The starting design is a 63-residue minibinder that lays a β-sheet and its loops against a cyanobacterial molybdenum cofactor guanylyltransferase. All structures and binding effects described here are computed predictions, not experimental findings.

Target sequence: MLSGGESRRMGGDKALLPHPEGGTWLERSLRMLAQLEMPISLLSRHGAHLELAEELALELAPGSPMTALAEPPPWEGPLLALHRLMQQHPNEQLLLCPVDMPHLSLAALQTLLADAATGSPTRLHLAHDGERLQPLLGLYPSSPPIRAHLAAAVQRGERRLQSWLATLPCQAVPLDPRAIRNVNRPEPSQMA

Starting design: MKNIEIEFLSSDYSPEFDVKKYRYRVIIDGEEYLFIVLDIDGKLLAIVKKDGKYLRLIVILIN

Here is the predicted structure of the unmutated complex.
Amino acid sequence: MLSGGESRRMGGDKALLPHPEGGTWLERSLRMLAQLEMPISLLSRHGAHLELAEELALELAPGSPMTALAEPPPWEGPLLALHRLMQQHPNEQLLLCPVDMPHLSLAALQTLLADAATGSPTRLHLAHDGERLQPLLGLYPSSPPIRAHLAAAVQRGERRLQSWLATLPCQAVPLDPRAIRNVNRPEPSQMA
Amino acid sequence: MKNIEIEFLSSDYSPEFDVKKYRYRVIIDGEEYLFIVLDIDGKLLAIVKKDGKYLRLIVILIN
């Protein structure tokens, strides 16, 4: 789970916004991912997100081990965040999830996981909403070739996730656009 | 020949996320595994654990 982006689009922290179905956006996302009974890593620069994950880890153990990872500076966007996550999880299939999809469902996640299971295990499988890729929701193999390819891009100064992805074979996975909509709760003062 | 034994352990339901979970002890050639079968909107995922650690995901396609 990736949380802790800049709050420039909002007057506050989107991860801690209340969810209509209860809790915060971050809490609901972590509880939903915990239903998959797989290990969860939260990478965030915000101590409040890490504290929430640690509290949830105690509540939800032992089913889904949850690790709170402090993202060290510099905070240079999701490509660097993904590089750090791959270094922490070598030789694993990473399900990357953003917090700004508060309506994300287990049904959407299952569609993504099922597509990856029938496809090449070395390909990236990225959510698609019918109009564009949603690359922060996807399956990223943390294999030696992918980790090396990403590390080289980061070392060359690449920071744009889409630019790196353009150099790789990616499978677009159509998902329900309502489930994967990035929610900006824009107010006129937050749109600057 | 593979020797496979399957024992149902428990089930539970999450009303918040509408997911049913079925837990099985599975023994394959003397090695014990925990299979957690997740029923999400009629589609099945199996999470395989060994000694309390995640081992693999199995997607079961039902047509």

The binder's Phe17 reaches from a loop to the target helix running from Arg28 to Leu36. Just past that helix, target Glu37 forms salt bridges with binder Lys21, Arg23 and Lys49. Binder Ile40, Lys43 and Leu45 meet a second target helix around Gln110. This design is the first reference, and each variant is made from, and compared with, the best design so far.

Versus the reference, F17D is predicted to bind far worse. The binder's Phe17 ring rests against target Arg28, Arg31, Met32, Gln35 and Leu106, whereas the aspartate variant cannot be placed reliably. A short carboxylate probably cannot replace that broad nonpolar surface, even with arginines nearby.

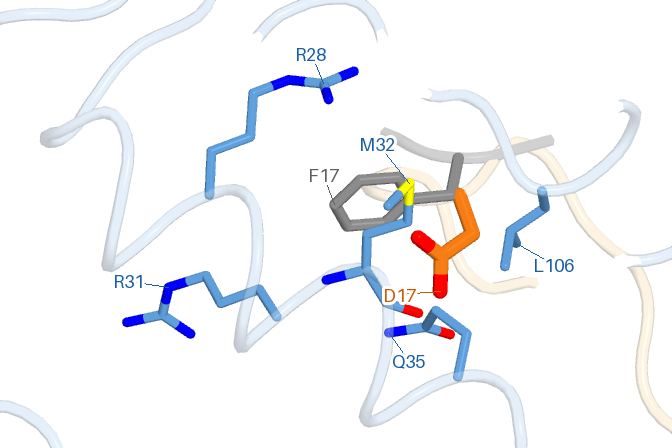
F17D laid onto the reference pose, with the old side chain gray, the new one orange, and target Arg28, Arg31, Met32, Gln35 and Leu106 blue. Dashes in these pictures mark polar contacts in a single prediction; the text goes by what most predictions agree on, which may be fewer bonds.

When you put L38W/I47T into the binder, predicted affinity falls sharply. In the third strand, Trp38 keeps leucine's contact with target Leu36 and adds a hydrogen bond to the Gln35 backbone. In the fourth, Thr47 only grazes target Leu36 and Met38, where isoleucine sat against Glu37 and Met38. Binder Lys21 also loses its bond to the Gln35 backbone, and Lys49 its salt bridge. Either mutation could be responsible.

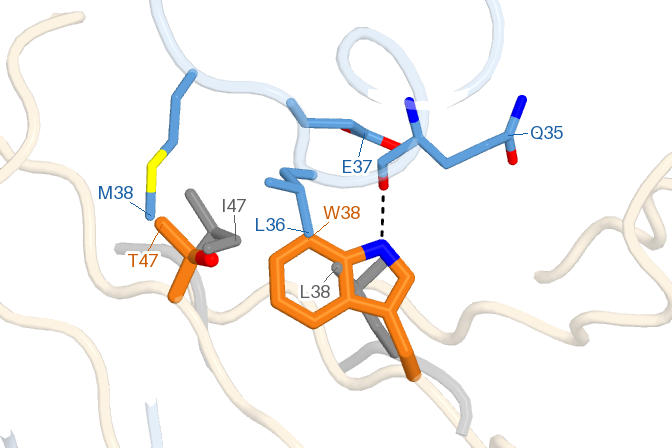
L38W/I47T beside target Gln35, Leu36, Glu37 and Met38.

Upon L44M, the complex is predicted to form about as readily. Leucine and methionine at this fourth-strand position both just brush target Gln110, so the side chain seems to contribute little. The reference stays.

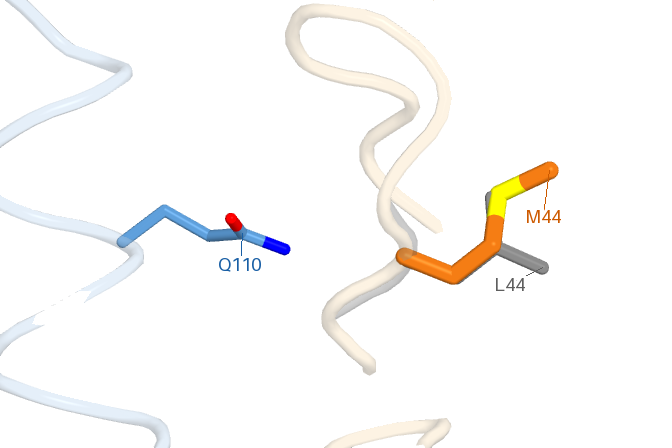
L44M beside target Gln110.

For I47V, the direction of predicted binding is upward. The smaller valine stays against target Glu37 but gives up Met38, while binder Glu16 gains a salt bridge to target Arg28. That distant pairing may help, though the local contacts do not explain the gain. This variant becomes the reference.

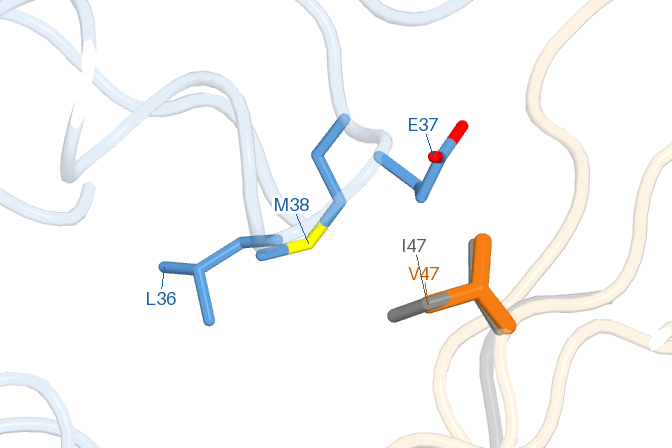
I47V with target Leu36, Glu37 and Met38.

When K43L is introduced, the modelled complex is weaker. Both side chains lie against target Gln110 from the fourth strand, and binder Leu57 gains contact with target Met38, so the contacts offer no clear cause. Lysine may simply suit the polar surroundings of a glutamine better, and it is retained.

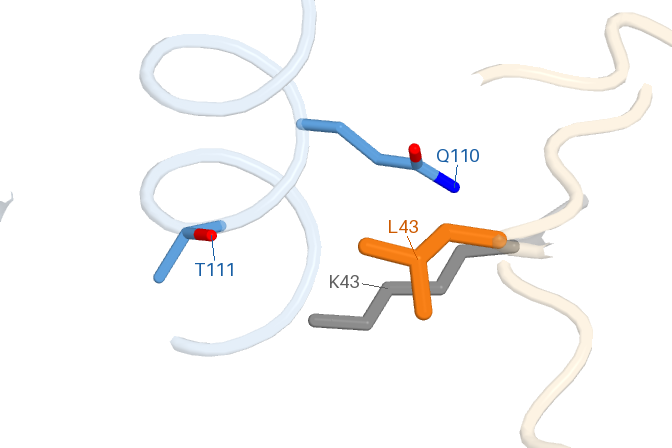
K43L with target Gln110 and Thr111.

If K49R/Y54I is made, the binder is expected to bind worse. Arg49, in the fourth strand, hydrogen-bonds to the backbones of target Glu37 and Gly63 but lacks lysine's salt bridge to Glu37. In the following loop, Ile54 keeps tyrosine's contacts with target Met38 and Pro39 and adds Met1. Binder Val47 and Ile40 lose touch with target Glu37 and Ala107, respectively. A looser hold on Glu37 is a plausible cause, though neither mutation is tested alone.

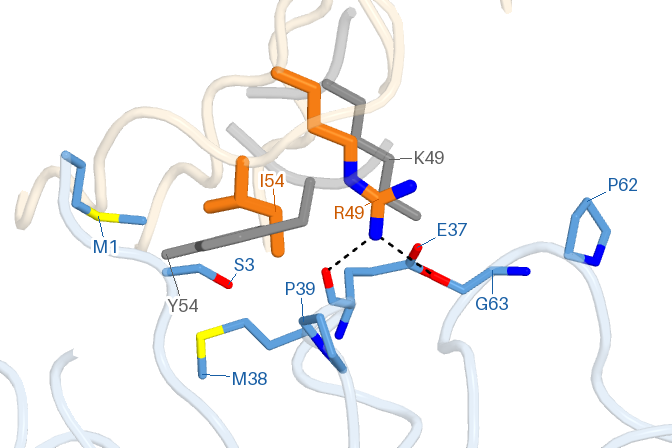
K49R/Y54I among target Met1, Glu37, Met38, Pro39 and Gly63.

Compared with the reference, F17L/L38I is predicted to bind much worse. Binder Phe17 had covered the helix from target Arg28 to Gln35, and binder Leu38 had met target Leu36, but the variant has no dependable placement. Both replacements are hydrophobic, which suggests that size or shape matters at one or both sites.

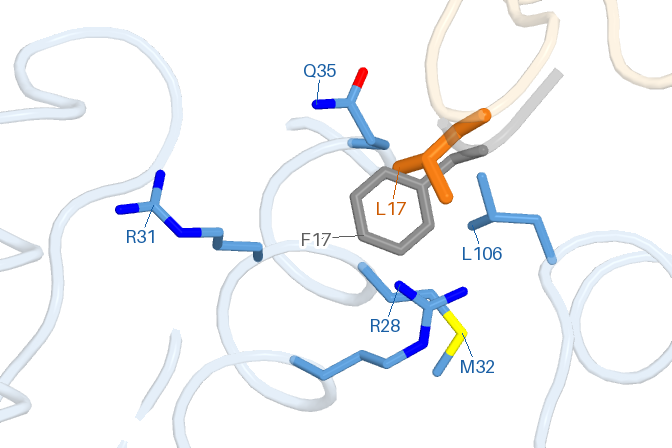
F17L with target Arg28, Arg31, Met32, Gln35 and Leu106.

Putting F17D/V47T into the binder makes computed affinity fall steeply. In a shifted pose, Asp17 forms a salt bridge with target Arg28 and a hydrogen bond with Gln35, but the ring's contact with Arg31 is gone, as is binder Glu16's salt bridge. Thr47 trades valine's contact with target Glu37 for a hydrogen bond to the Leu36 backbone. The new polar bonds apparently do not repay the lost packing.

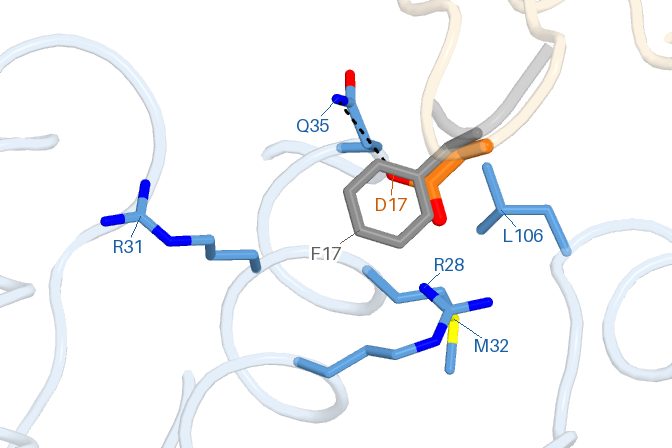
F17D with target Arg28, Arg31, Met32, Gln35 and Leu106.

Upon K21G/L57V, the modelled complex forms far less readily. Glycine removes the second-strand lysine that hydrogen-bonds to target Gln35 and pairs with Glu37, and it may also loosen the strand. Valine shortens the loop residue that touched target Leu113. No trustworthy pose emerges, and the two effects cannot be separated.

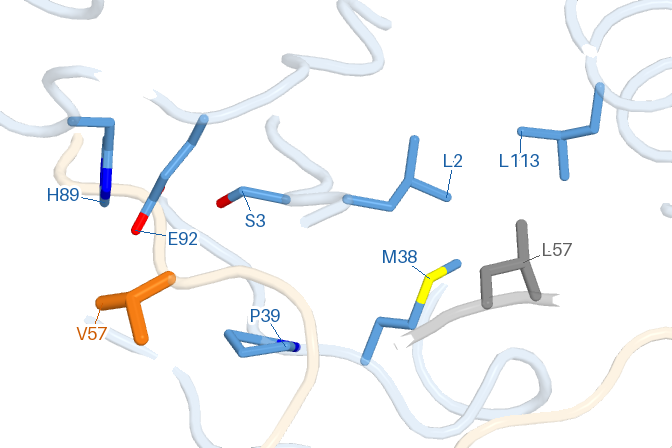
L57V laid onto the reference pose, near target Met38, Pro39, Glu92 and Leu113.

For L38W/Y54P, predicted binding heads steeply downward. Trp38 again bonds to the target Gln35 backbone and spreads beyond Leu36, while Pro54 keeps target Pro39 but loses Met38. Binder Val19 and Lys21 no longer nestle against target Gln35, nor Lys43 against Gln110. The bulky indole may displace its neighbours, although proline could also distort the loop.

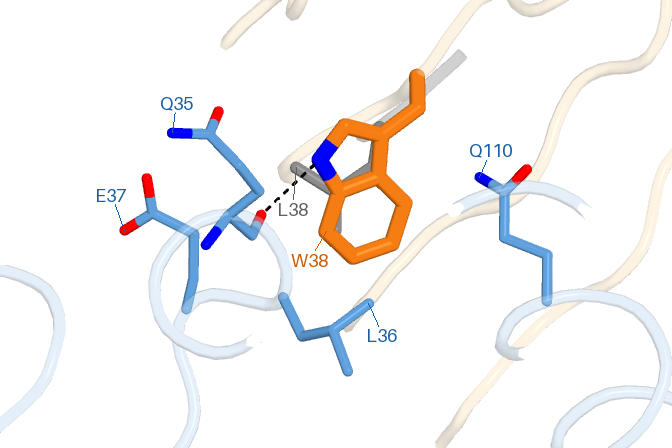
L38W with target Gln35, Leu36, Glu37 and Gln110.

When V19M/K43L/V59F is introduced, the predicted complex is much weaker. Met19, in the second strand, keeps target Gln35 and Leu106, and Leu43 keeps Gln110. Phe59, in the fifth strand, retains target Ala114 but loses Ala117. Binder Phe17 gains target Leu106 but leaves Arg28, and binder Lys21 loses a hydrogen bond to Gln35. K43L is unfavourable alone, and the larger side chains may add to the cost by unsettling the helix contacts.

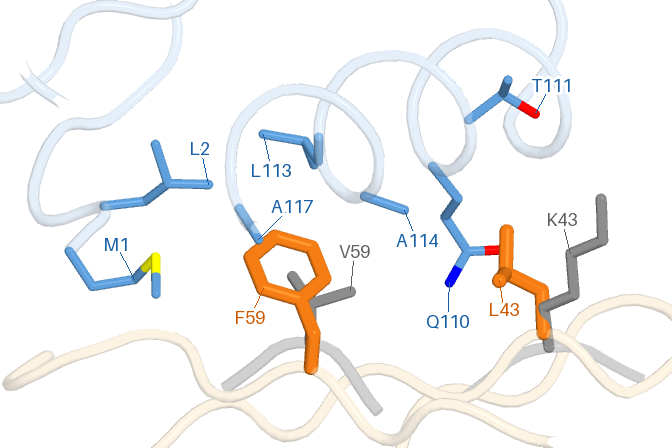
K43L and V59F near target Gln110, Leu113, Ala114 and Ala117.

If F17Y/K21A is made, the binder is expected to bind far worse. Tyrosine adds a hydroxyl to the ring lying along the target helix, while alanine cannot make lysine's bonds to target Gln35 and Glu37. The variant's position on the target is uncertain, and this pair does not show whether tyrosine alone would be tolerated.

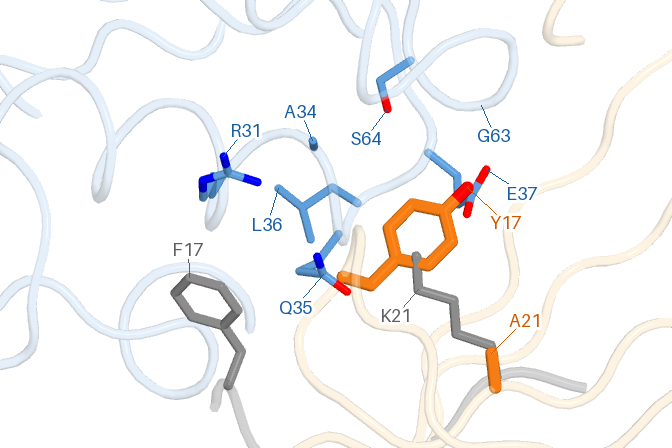
F17Y/K21A laid onto the reference pose, with target Arg31, Gln35 and Glu37.

Versus the reference, V47I/L57K/N63I is predicted to bind better. The pose shifts, and the restored Ile47 meets target Met38 instead of Glu37. Lys57 trades leucine's contact with target Leu113 for a salt bridge to Glu92 and a backbone hydrogen bond with Gln93. Where the terminal Asn63 had no lasting contact, Ile63 lies against target Leu43 and Leu96 and pairs its backbone with Cys97 and Val99.

Binder Leu44 also gains a backbone hydrogen bond to target Gln110, while binder Ile36 and Lys49 lose packing against Glu37. The binder's last strand appears to join the target's sheet, a role that suits a β-branched hydrophobic residue, though no mutation is isolated here. All three carry forward into the new reference.

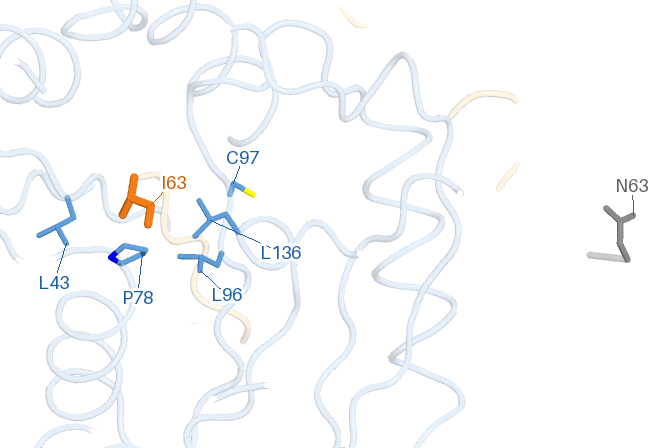
N63I, with the old binder laid onto the new pose, near target Leu43, Leu96 and Cys97.

With S10N/R56G in the binder, predicted affinity rises. Position 10, in the first strand, has no persistent target contact before or after, and Gly56 drops the loop arginine's faint touch on target Ala117. Around target Glu37, binder Ile36 and Ile47 regain contact and Lys49 its salt bridge, although Lys21 loses its packing there and Tyr54 its hydrogen bond. The benefit looks indirect, perhaps from a more flexible loop letting the sheet settle. This variant becomes the reference.

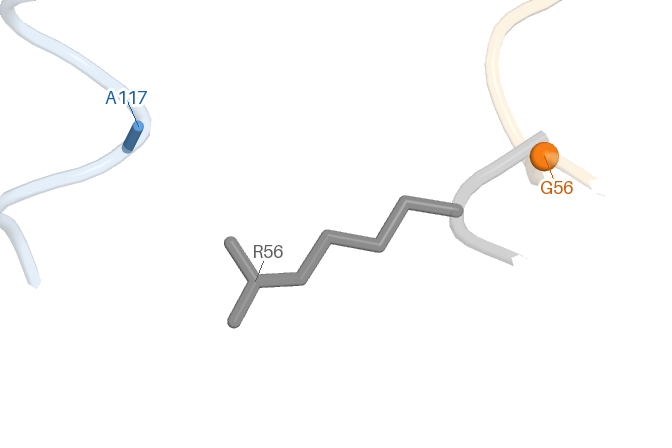
R56G beside target Ala117.

Upon I63T, the complex is predicted to form far less readily. Threonine keeps the backbone bond with target Cys97 but loses the one with Val99, along with isoleucine's contact with Leu96. Since both residues are β-branched, this single mutation points to nonpolar bulk as what the site needs. Ile63 stays.

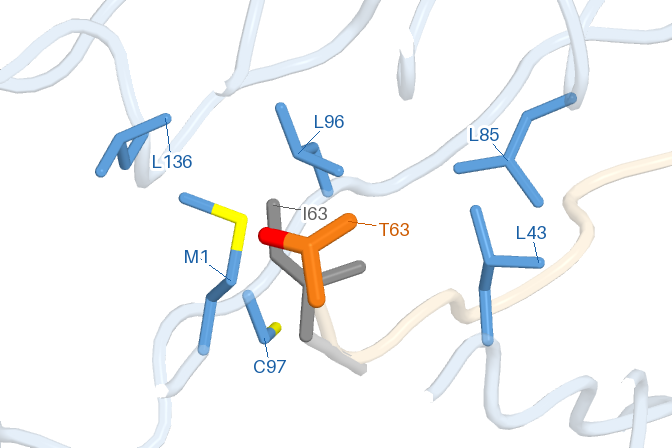
I63T among target Leu43, Leu85, Leu96 and Cys97.

The best design overall is S10N/R56G/L57K/N63I, with position 47 back at its original isoleucine. It is predicted to bind far better than the start, and its interface is modelled with confidence.

Final design: MKNIEIEFLNSDYSPEFDVKKYRYRVIIDGEEYLFIVLDIDGKLLAIVKKDGKYLGKIVILII

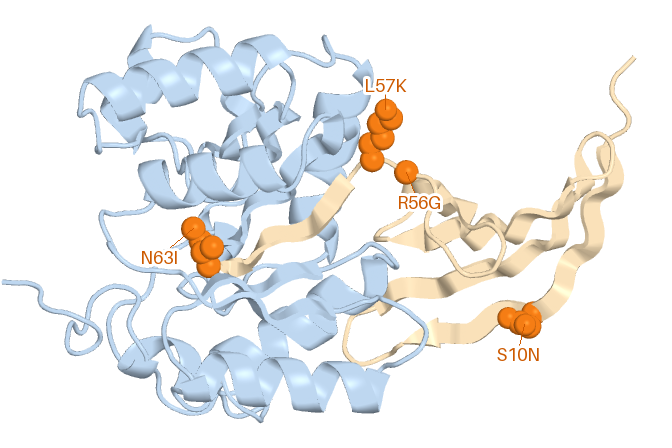
The final complex, with the target pale blue, the binder pale orange and side chains that differ from the start as orange spheres.

The predictions favor a binder whose hydrophobic last strand pairs, backbone to backbone, with target Pro39 to Leu43 on one side and Gln93 to Val99 on the other. Binder Ile60 and Ile62 face target Leu33 and its neighbours, while Leu61 and Ile63 meet target Leu96. Of these four, only position 63 is tested, and it prefers isoleucine to threonine.

On the target's helical face, the favored designs keep the binder's aromatic Phe17 against Arg28 to Gln35, and its Leu38 against Leu36. They surround target Glu37 with positive charge from binder Lys21, Arg23 and Lys49, alongside valine or isoleucine at 47, and keep Lys43 by target Gln110. The clearest things to avoid are aspartate at 17, leucine at 43 and threonine at 63. Tryptophan at 38, threonine at 47 and removal of the Lys21 side chain also look unfavourable, though each is seen only in combination with other mutations.